Target, a DUF3768 domain-containing protein from Alphaproteobacteria: MSPRLTIAELNDNFRKAFAPGTVVATRGVMALPEKVRERIVRKVRSFDDFTPDNDPHGEHDFGMIRDPDAGNIFWKIDYYDLDCEMGSPDPSDAAVTRRVLTIMLASEY

Starting antibody Fv (numbered sequentially along each chain, with H: for heavy, L: for light and no prefix for target residues): VH: EVQLVQSGAEVKKPGSSVKVSCKASGGRNSILFLSWVRQAPGQGLEWMGVINPLSGTTDYAQKFQGRVTITADESTSTAYMELSSLRSEDTAVYYCARLARPSASSGFDYWGQGTLVTVSS VL: NFMLTQPHSVSESPGKTVTISCTRSSGSSLIFYAQWYQQRPGSAPTTVIYRSTRRSSGVPDRFSGSIDSSSNSASLTISGLKTEDEADYYCQSYERNIRYLVFGGGTKLTVL

Modelled complex:
């Protein structure tokens, strides 16, 4: 039976709710003042600036935001198999996919 | 739609340098995470390096470390690859290609048309 | 060092199915992802599979990608082969970090 939600819908739901899945922040993001980090999290949850240029596959799995204090921030969603050994065999099937949202400074990439 | 347009073919002598350009159009982040890949006649694809233009950070394949320099000019949406101390073995088609994401799970979403560089005496 | 191994060539008749393998050398700690590129003679490569299993826009659904942890490998499968599928096929993954890319040696597909 085909998955009921698209990859983009699964990613949007995860990004907005921080669940189901794991959310991590890099060392550079964790070093920011708490108020700056909270503002960045809000911008990630509300992100909707997907274009053919930055989202060529329509998956809603990546975005760049700018913060006046932190500069350029990337967020991304990666799809793993349940054992985290390989990429997910089917990212549109939540039952076989472990999603990880990473928030990072652009300079850390 | 995003397009990557490279500079024209070059003929070079051994020991010289070549600088190939790659201009992106059709998007606002068009040169983000550009890689350079080369292909010698009859051979496979060989990754040379990548640039993050927001940080200026580059990574180069070990084979080219010390001879290759990748730069970007965001104001013109143009990336450059310069290869120095050219040898005949550097005769190849040089491609720029854009990584879709800062992610290991992504590949290139756009390729340039290729630039033939011929190194001969 | 890290390597991606592909067969040098494969051939099959129109209408049949072919599978091209891409085996990662042992010892890598990175999670395995593979991308696949098609290169027709005289042309730049084009992306057919990203994220190991996802078809790029415009790629026919007879192309599919898979990964297998037990063999530490990825596969490109082309069913219903057409003569236009005759090309070189490259797998690609990462070494050391997510920006250091590695290509397999390539596989020439002949459709007879």
């Amino acid at each position: 039976m085909s998955p009921r939600l698209t990859i983009a819908e699964l990613n949007d739901n995860f990004r907005k709710a921080f669940a189901p899945g794991t959310v991590v922040a890099t060392r550079g993001v964790m070093a920011l003042p708490e108020k700056v980090r909270e503002r960045i999290v809000r911008k990630v949850r509300s992100f909707d600036d997907f274009t053919p240029d930055n989202d060529p596959h329509g998956e809603h799995d990546f975005g760049m935001i700018r913060d006046p204090d932190a500069g350029n921030i990337f967020w991304k969603i990666d799809y793993y198999d349940l054992d985290c050994e390989m990429g997910s065999p089917d990212p549109s099937d939540a039952a076989v996919t472990r999603r990880v949202l990473t928030i990072m400074l652009a300079s850390e990439y | 739609e995003v397009q990557l347009v490279q500079s024209g073919a070059e003929v070079k002598k051994p020991g010289s340098s070549v600088k190939v350009s790659c201009k992106a159009s059709g998007g606002r982040n068009s040169i983000l995470f550009l890689s350079w890949v080369r292909q010698a006649p009859g051979q496979g694809l060989e990754w040379m390096g990548v640039i993050n233009p927001l940080s200026g950070t580059t990574d180069y394949a070990q084979k080219f470390q010390g001879r290759v320099t990748i730069t970007a000019d965001e104001s013109t949406s143009t990336a450059y690859m310069e290869l120095s101390s050219l040898r005949s073995e550097d005769t190849a088609v040089y491609y720029c290609a854009r990584l879709a994401r800062p992610s290991a799970s992504s590949g290139f979403d756009y390729w340039g048309q290729g630039t033939l560089v011929t190194v001969s005496s | 060092n890290f390597m991606l191994t592909q067969p040098h060539s494969v051939s099959e008749s129109p209408g049949k199915t072919v599978t091209i393998s891409c085996t990662r050398s042992s010892g890598s700690s990175l999670i395995f992802y593979a991308q696949w590129y098609q290169q027709r003679p005289g042309s730049a490569p084009t992306t057919v599979i990203y994220r190991s299993t996802r078809r790029s826009s415009g790629v026919p659904d007879r192309f599919s990608g898979s990964i297998d942890s037990s063999s530490n490998s990825a596969s490109l499968t082309i069913s219903g082969l057409k003569t236009e599928d005759e090309a070189d096929y490259y797998c690609q993954s990462y070494e050391r970090n997510i920006r250091y890319l590695v290509f397999g040696g390539g596989t020439k597909l002949t459709v007879l």

Every structure and outcome described here is a computed prediction, and none has been confirmed by experiment.

## Mutant 1

The H:p.Arg101Leu + L:p.Tyr33Met mutant is modelled to bind about as well as the starting design. H:Leu101 keeps the arginine's contact with Phe62 but cannot form its salt bridge to Asp61. L:Met33 exchanges a hydrogen bond to the Tyr79 backbone for contact with Tyr80, while L:Arg51 gains a hydrogen bond to Tyr79. These gains may offset the losses, and neither edit is kept.

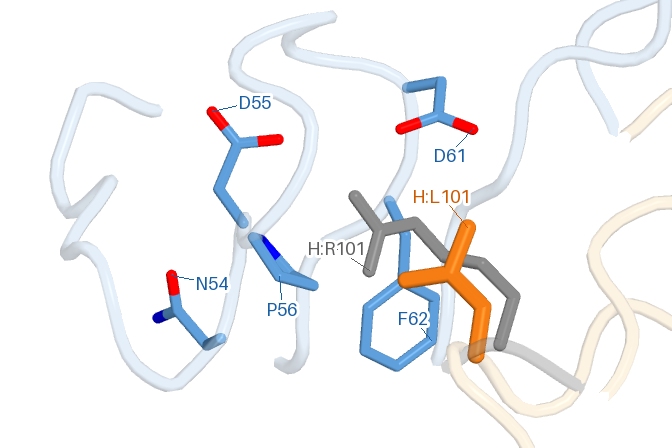
H:p.Arg101Leu near Pro56, Asp61 and Phe62, with the old side chain in gray, the new one in orange and target residues in blue. Throughout, dashed lines are the polar contacts of just the one model drawn; some don't hold up in repeat predictions, and the text doesn't count them.

## Mutant 2

The affinity of H:p.Arg101Tyr + L:p.Tyr50Thr + L:p.Arg54His is estimated to be far lower than that of the starting design. No reliable pose emerges, so the new contacts are unknown. The edits remove the salt-bridge partner of Asp61 and a hydrogen-bond partner of Glu59, which may leave this acidic patch poorly matched.

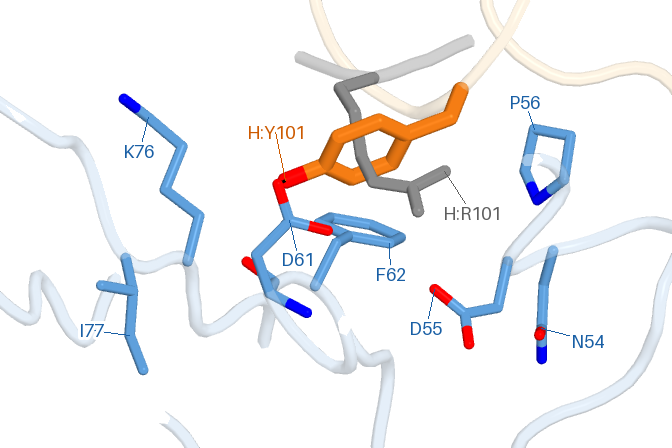
H:p.Arg101Tyr with Pro56, Asp61, Phe62, Lys76 and Ile77.

## Mutant 3

With H:p.Phe33Tyr + H:p.Leu99Lys + L:p.Tyr50Trp, predicted binding suffers. H:Tyr33 still rests against Phe74 and Tyr109, and H:Lys99 adds a charge with no stable target partner. L:Trp50 stays beside His57 but lacks the tyrosine's hydrogen bond to Glu59, and H:Arg101 loses packing against Asp61. Any of the edits could be responsible.

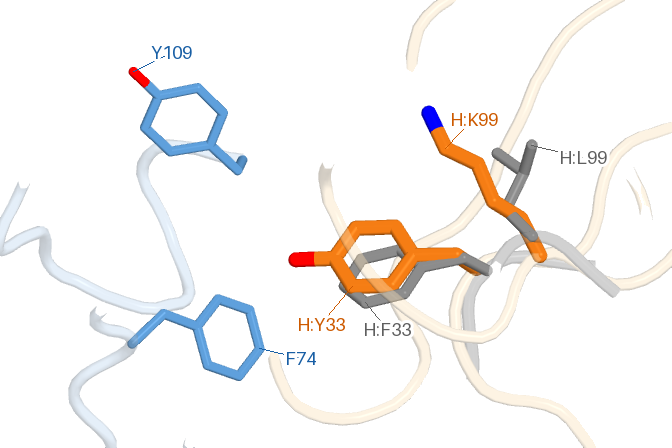
H:p.Phe33Tyr + H:p.Leu99Lys with Phe74 and Tyr109.

## Mutant 4

For L:p.Ile31His + L:p.Tyr50Leu + L:p.Arg99Trp, computed affinity is severely compromised. The replaced residues respectively graze Met86, hydrogen-bond to Glu59 and hydrogen-bond to the Tyr109 backbone. Losing those polar interactions is a plausible cause, but the mutant's placement is too uncertain to tell.

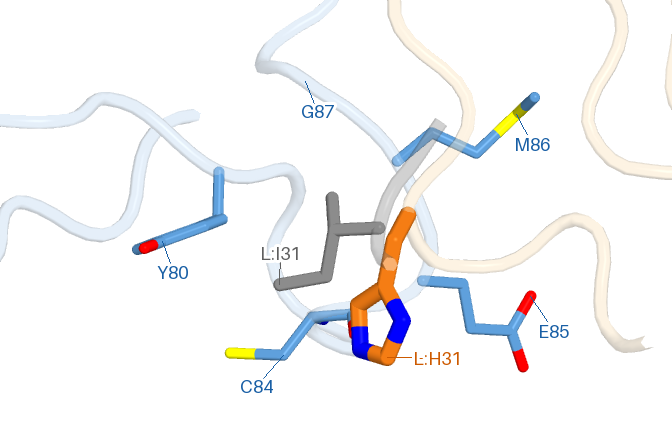
L:p.Ile31His, laid onto the earlier design's pose, with Tyr80, Glu85 and Met86.

## Mutant 5

H:p.Asn29Tyr, compared with the starting design, is predicted to preserve affinity. Where the asparagine only brushes Met64, the larger ring lies against both Asn54 and Met64. Elsewhere, L:Phe32 loses its contact with Met86 and its backbone hydrogen bond to Gly87, perhaps cancelling the gain. The edit is not kept.

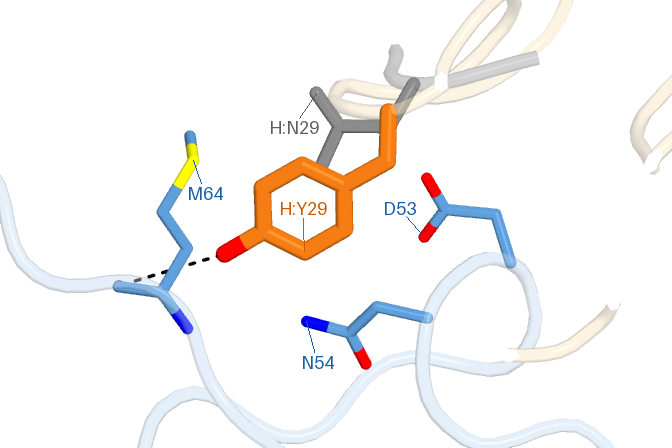
H:p.Asn29Tyr with Asp53, Asn54 and Met64.

## Mutant 6

Against the starting design, H:p.Asn52Gly + H:p.Arg101Tyr is predicted to make the Fv a poorer binder. Glycine gives up the hydrogen bond from H:Asn52 to the Ala106 backbone. H:Tyr101 meets Pro56 and Phe62 but offers Asp61 a neutral hydrogen bond in place of a salt bridge. The added packing apparently fails to repay these changes.

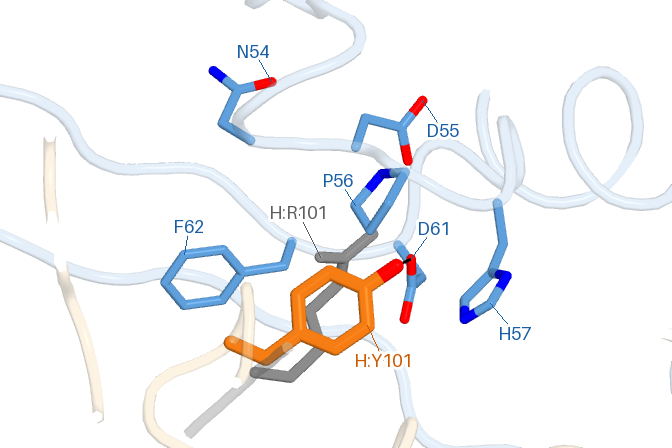
H:p.Arg101Tyr with Pro56, His57, Asp61 and Phe62.

## Mutant 7

The H:p.Leu54Val + H:p.Ser105Asp mutant is modelled as a stronger binder than the starting design. H:Leu54 contacts Phe74, whereas the shorter, beta-branched valine nestles among Met64, Asn72, Phe74 and Ala106. Neither serine nor aspartate at H:105 holds a steady target contact. A closer fit to this largely nonpolar patch is the likelier explanation, although the valine is not tested alone. Both edits are carried forward.

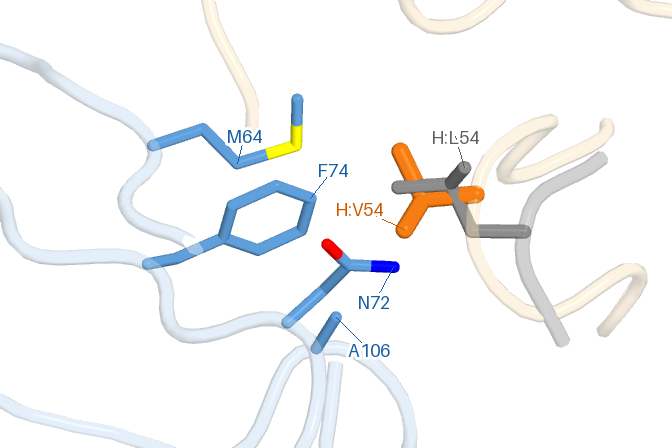
H:p.Leu54Val with Met64, Asn72, Phe74 and Ala106.

## Mutant 8

The affinity of L:p.Arg51Asn is estimated to be lower than that of the best design so far, now mutant 7. The arginine pairs with Glu59 and lies against Tyr79, while the short, neutral asparagine only skims Tyr79 and Pro91. L:Phe32 also lets go of Met86 and Gly87. This single edit suggests that the position needs reach, positive charge or both.

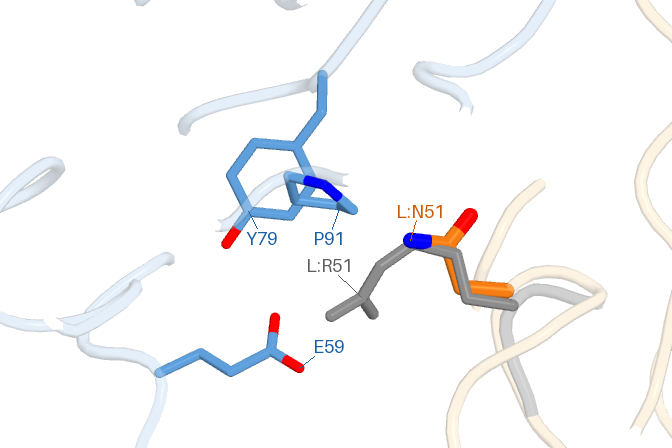
L:p.Arg51Asn with Glu59, Tyr79 and Pro91.

## Mutant 9

With H:p.Thr57Tyr + L:p.Tyr50Lys, predicted binding suffers greatly. H:Tyr57 remains at the fringe of Ser107 and Tyr109, like the threonine, and L:Lys50 keeps the tyrosine's contact with His57. The contacts do not explain so large a drop.

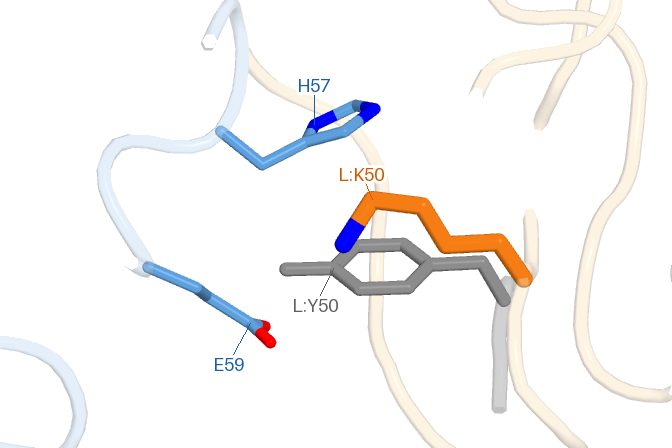
L:p.Tyr50Lys with His57 and Glu59.

## Mutant 10

For H:p.Arg28Thr + H:p.Pro102Gly + L:p.Tyr100Val, computed affinity is compromised. H:Thr28 trades the salt bridge to Asp49 for a backbone hydrogen bond to Asp53. H:Gly102 makes a backbone hydrogen bond to Tyr109 but lacks the proline ring that sits against Phe62 and Tyr109, and it may loosen the loop. Position L:100 has no lasting target contact before or after.

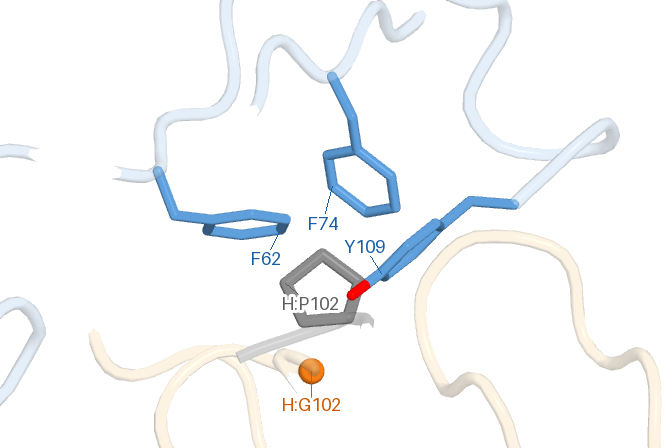
H:p.Pro102Gly with Phe62, Phe74 and Tyr109.

## Mutant 11

H:p.Arg28Ala + H:p.Ala100Phe + H:p.Pro102Gln, compared with the best design so far, is predicted to preserve affinity. The Asp49 salt bridge disappears, H:Gln102 holds Tyr109 but not Phe62, and the light chain loses contacts at Glu59, Met86 and Gly87. H:Phe100 may compensate by covering Pro56, His57, Asp61 and Phe62, a surface the alanine scarcely reaches. The edits are not kept.

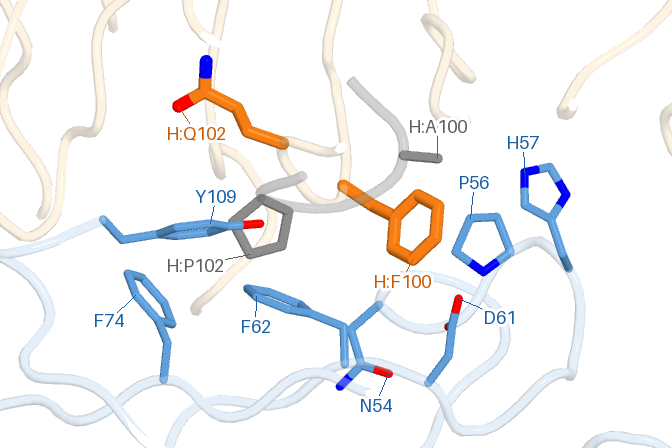
H:p.Ala100Phe + H:p.Pro102Gln with Pro56, His57, Asp61, Phe62 and Tyr109.

## Mutant 12

Against the best design so far, H:p.Arg101Lys is predicted to make the Fv a better binder. Lysine retains the Asp61 salt bridge, the Phe62 contact and a hydrogen bond to the Ile77 backbone, though not the bridge that arginine makes to Asp78 in mutant 7. H:Ser103 gains hydrogen bonds to Lys76 and Asp78, and H:Leu32 reaches Phe74, while the light chain sheds contacts at Met86 and Gly87. The slimmer cation may let its loop settle more favorably. The edit is carried forward.

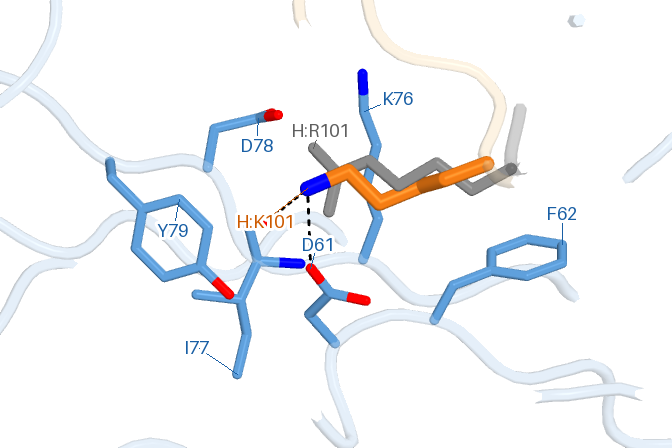
H:p.Arg101Lys with Asp61, Phe62, Lys76, Ile77 and Asp78.

## Mutant 13

The H:p.Asp109Leu + L:p.Arg51Ala mutant is modelled as a weaker binder than the best design so far, now mutant 12. H:Leu109 adds His57 to the existing Pro56 contact, and the heavy chain gains polar interactions with Pro52 and Asp53. L:Ala51, however, abandons Glu59 and Tyr79. Given mutant 8, that loss probably outweighs the gains.

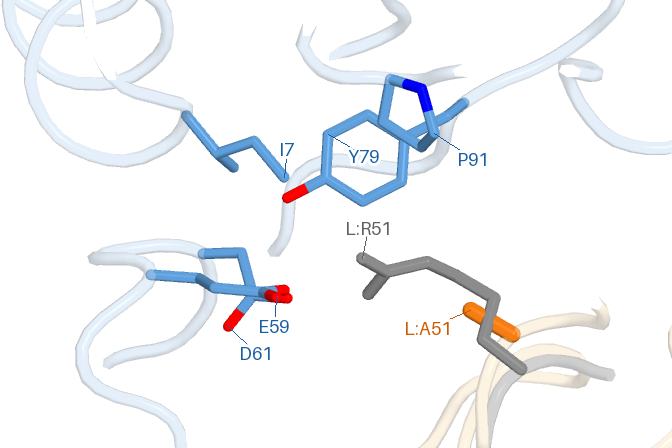
L:p.Arg51Ala with Glu59, Asp61, Tyr79 and Pro91.

## Mutant 14

The affinity of H:p.Asn29Phe + L:p.Arg99Lys is estimated to be close to that of the best design so far. H:Phe29 loses the asparagine's hold on Met64 and Arg66, although H:Ile31 takes over at Met64. L:Lys99 leans on Tyr109 instead of hydrogen-bonding to its backbone. The lost interactions appear replaceable, and the mutant is not kept.

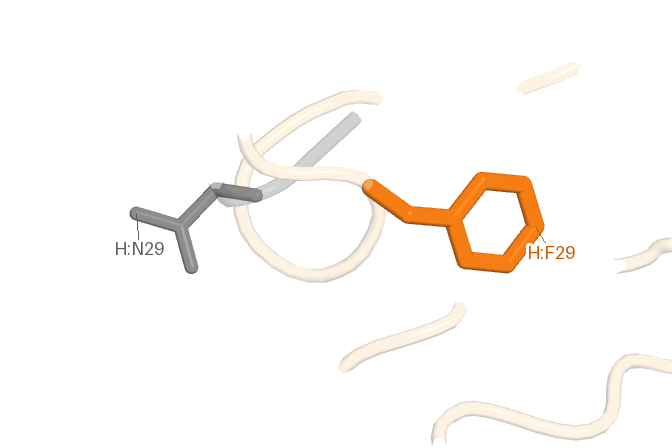
H:p.Asn29Phe, with the old binder laid onto the new pose and no target residue near enough to draw.

## Mutant 15

With H:p.Arg98Leu + H:p.Lys101Asn + L:p.Arg51Asn, predicted binding suffers greatly. H:Leu98 loses the hydrogen bond to the Asp53 backbone, H:Asn101 reduces the Asp61 salt bridge to a hydrogen bond, and L:Asn51 leaves Glu59. Hydrogen bonds to Lys76 also vanish. New contacts at His57, Cys84 and Glu85 seem unable to make up for withdrawing so much positive charge from an acidic site.

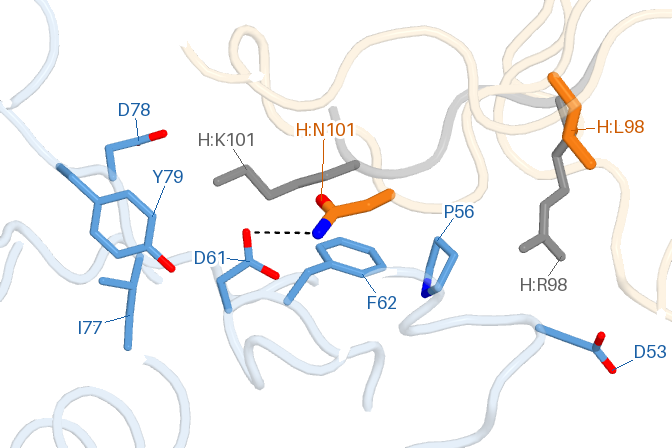
H:p.Arg98Leu + H:p.Lys101Asn with Asp53, Asp61, Phe62 and Ile77.

## Mutant 16

For H:p.Gly27Lys + L:p.Arg99Lys + L:p.Tyr100His, computed affinity is improved over the best design so far. H:Lys27 turns a glancing contact with Asp53 into a backbone hydrogen bond. L:Lys99 again swaps its hydrogen bond for packing against Tyr109, which also gains contact with H:Asn52 and a hydrogen bond from H:Thr57 to its backbone. L:His100, like the tyrosine, has no steady target partner. Since L:p.Arg99Lys also occurs in the neutral mutant 14, the other edits may matter, but none is isolated. All are carried forward.

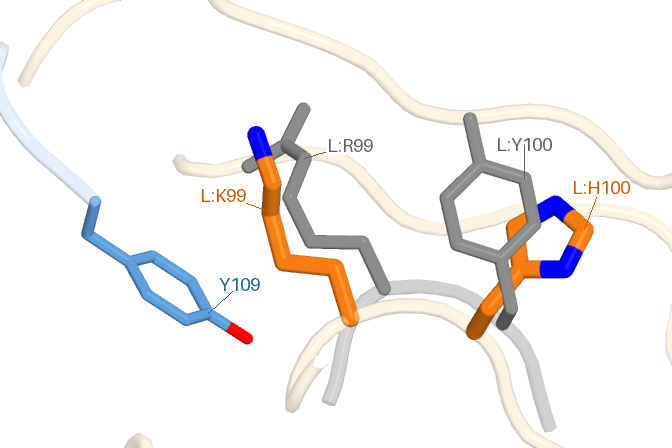
L:p.Arg99Lys + L:p.Tyr100His with Tyr109.

## Final design and target preferences

Mutant 16 is the best design overall and is predicted to bind far better than the start. It carries H:p.Gly27Lys + H:p.Leu54Val + H:p.Arg101Lys + H:p.Ser105Asp + L:p.Arg99Lys + L:p.Tyr100His.

Final sequence: VH: EVQLVQSGAEVKKPGSSVKVSCKASGKRNSILFLSWVRQAPGQGLEWMGVINPVSGTTDYAQKFQGRVTITADESTSTAYMELSSLRSEDTAVYYCARLAKPSADSGFDYWGQGTLVTVSS VL: NFMLTQPHSVSESPGKTVTISCTRSSGSSLIFYAQWYQQRPGSAPTTVIYRSTRRSSGVPDRFSGSIDSSSNSASLTISGLKTEDEADYYCQSYERNIKHLVFGGGTKLTVL

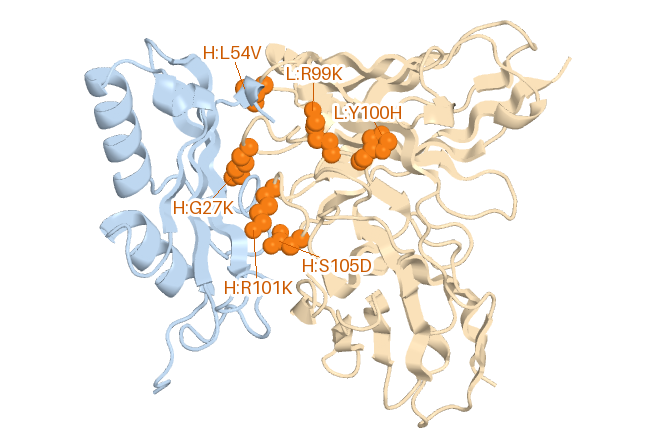
The whole final complex, with the target in pale blue, the binder in pale orange and side chains that differ from the start as orange spheres.

The predictions favor well-placed cations facing the target's acidic residues. The clearest evidence, from single edits, supports arginine at L:51 for Glu59 and lysine over arginine at H:101 for Asp61. H:Arg28 and L:Arg54 add salt bridges to Asp49 and Glu59, while H:Lys27 and H:Arg98 hydrogen-bond with Asp53. Not every charge is indispensable, since H:Leu101 and H:Ala28 are each tolerated alongside other edits.

For the nonpolar surface of Phe62, Met64, Phe74 and Tyr109, the favored design supplies an aromatic ring at H:33, a compact valine at H:54 and a rigid proline at H:102. Small polar side chains at H:52, H:57 and H:103 provide hydrogen bonds around it. H:Asp105 ends up close to the like-charged Asp78, so its retention is no evidence of benefit.

The predictions argue against short, neutral residues at L:51 and against removing several interface cations together. With less certainty, because these edits never appear alone, they disfavor glycine at H:52 or H:102 and tyrosine at H:101. With the same caveat, they favor keeping the framework residue L:Tyr50 against His57 and Glu59, as every mutant that replaces it is predicted to bind more weakly.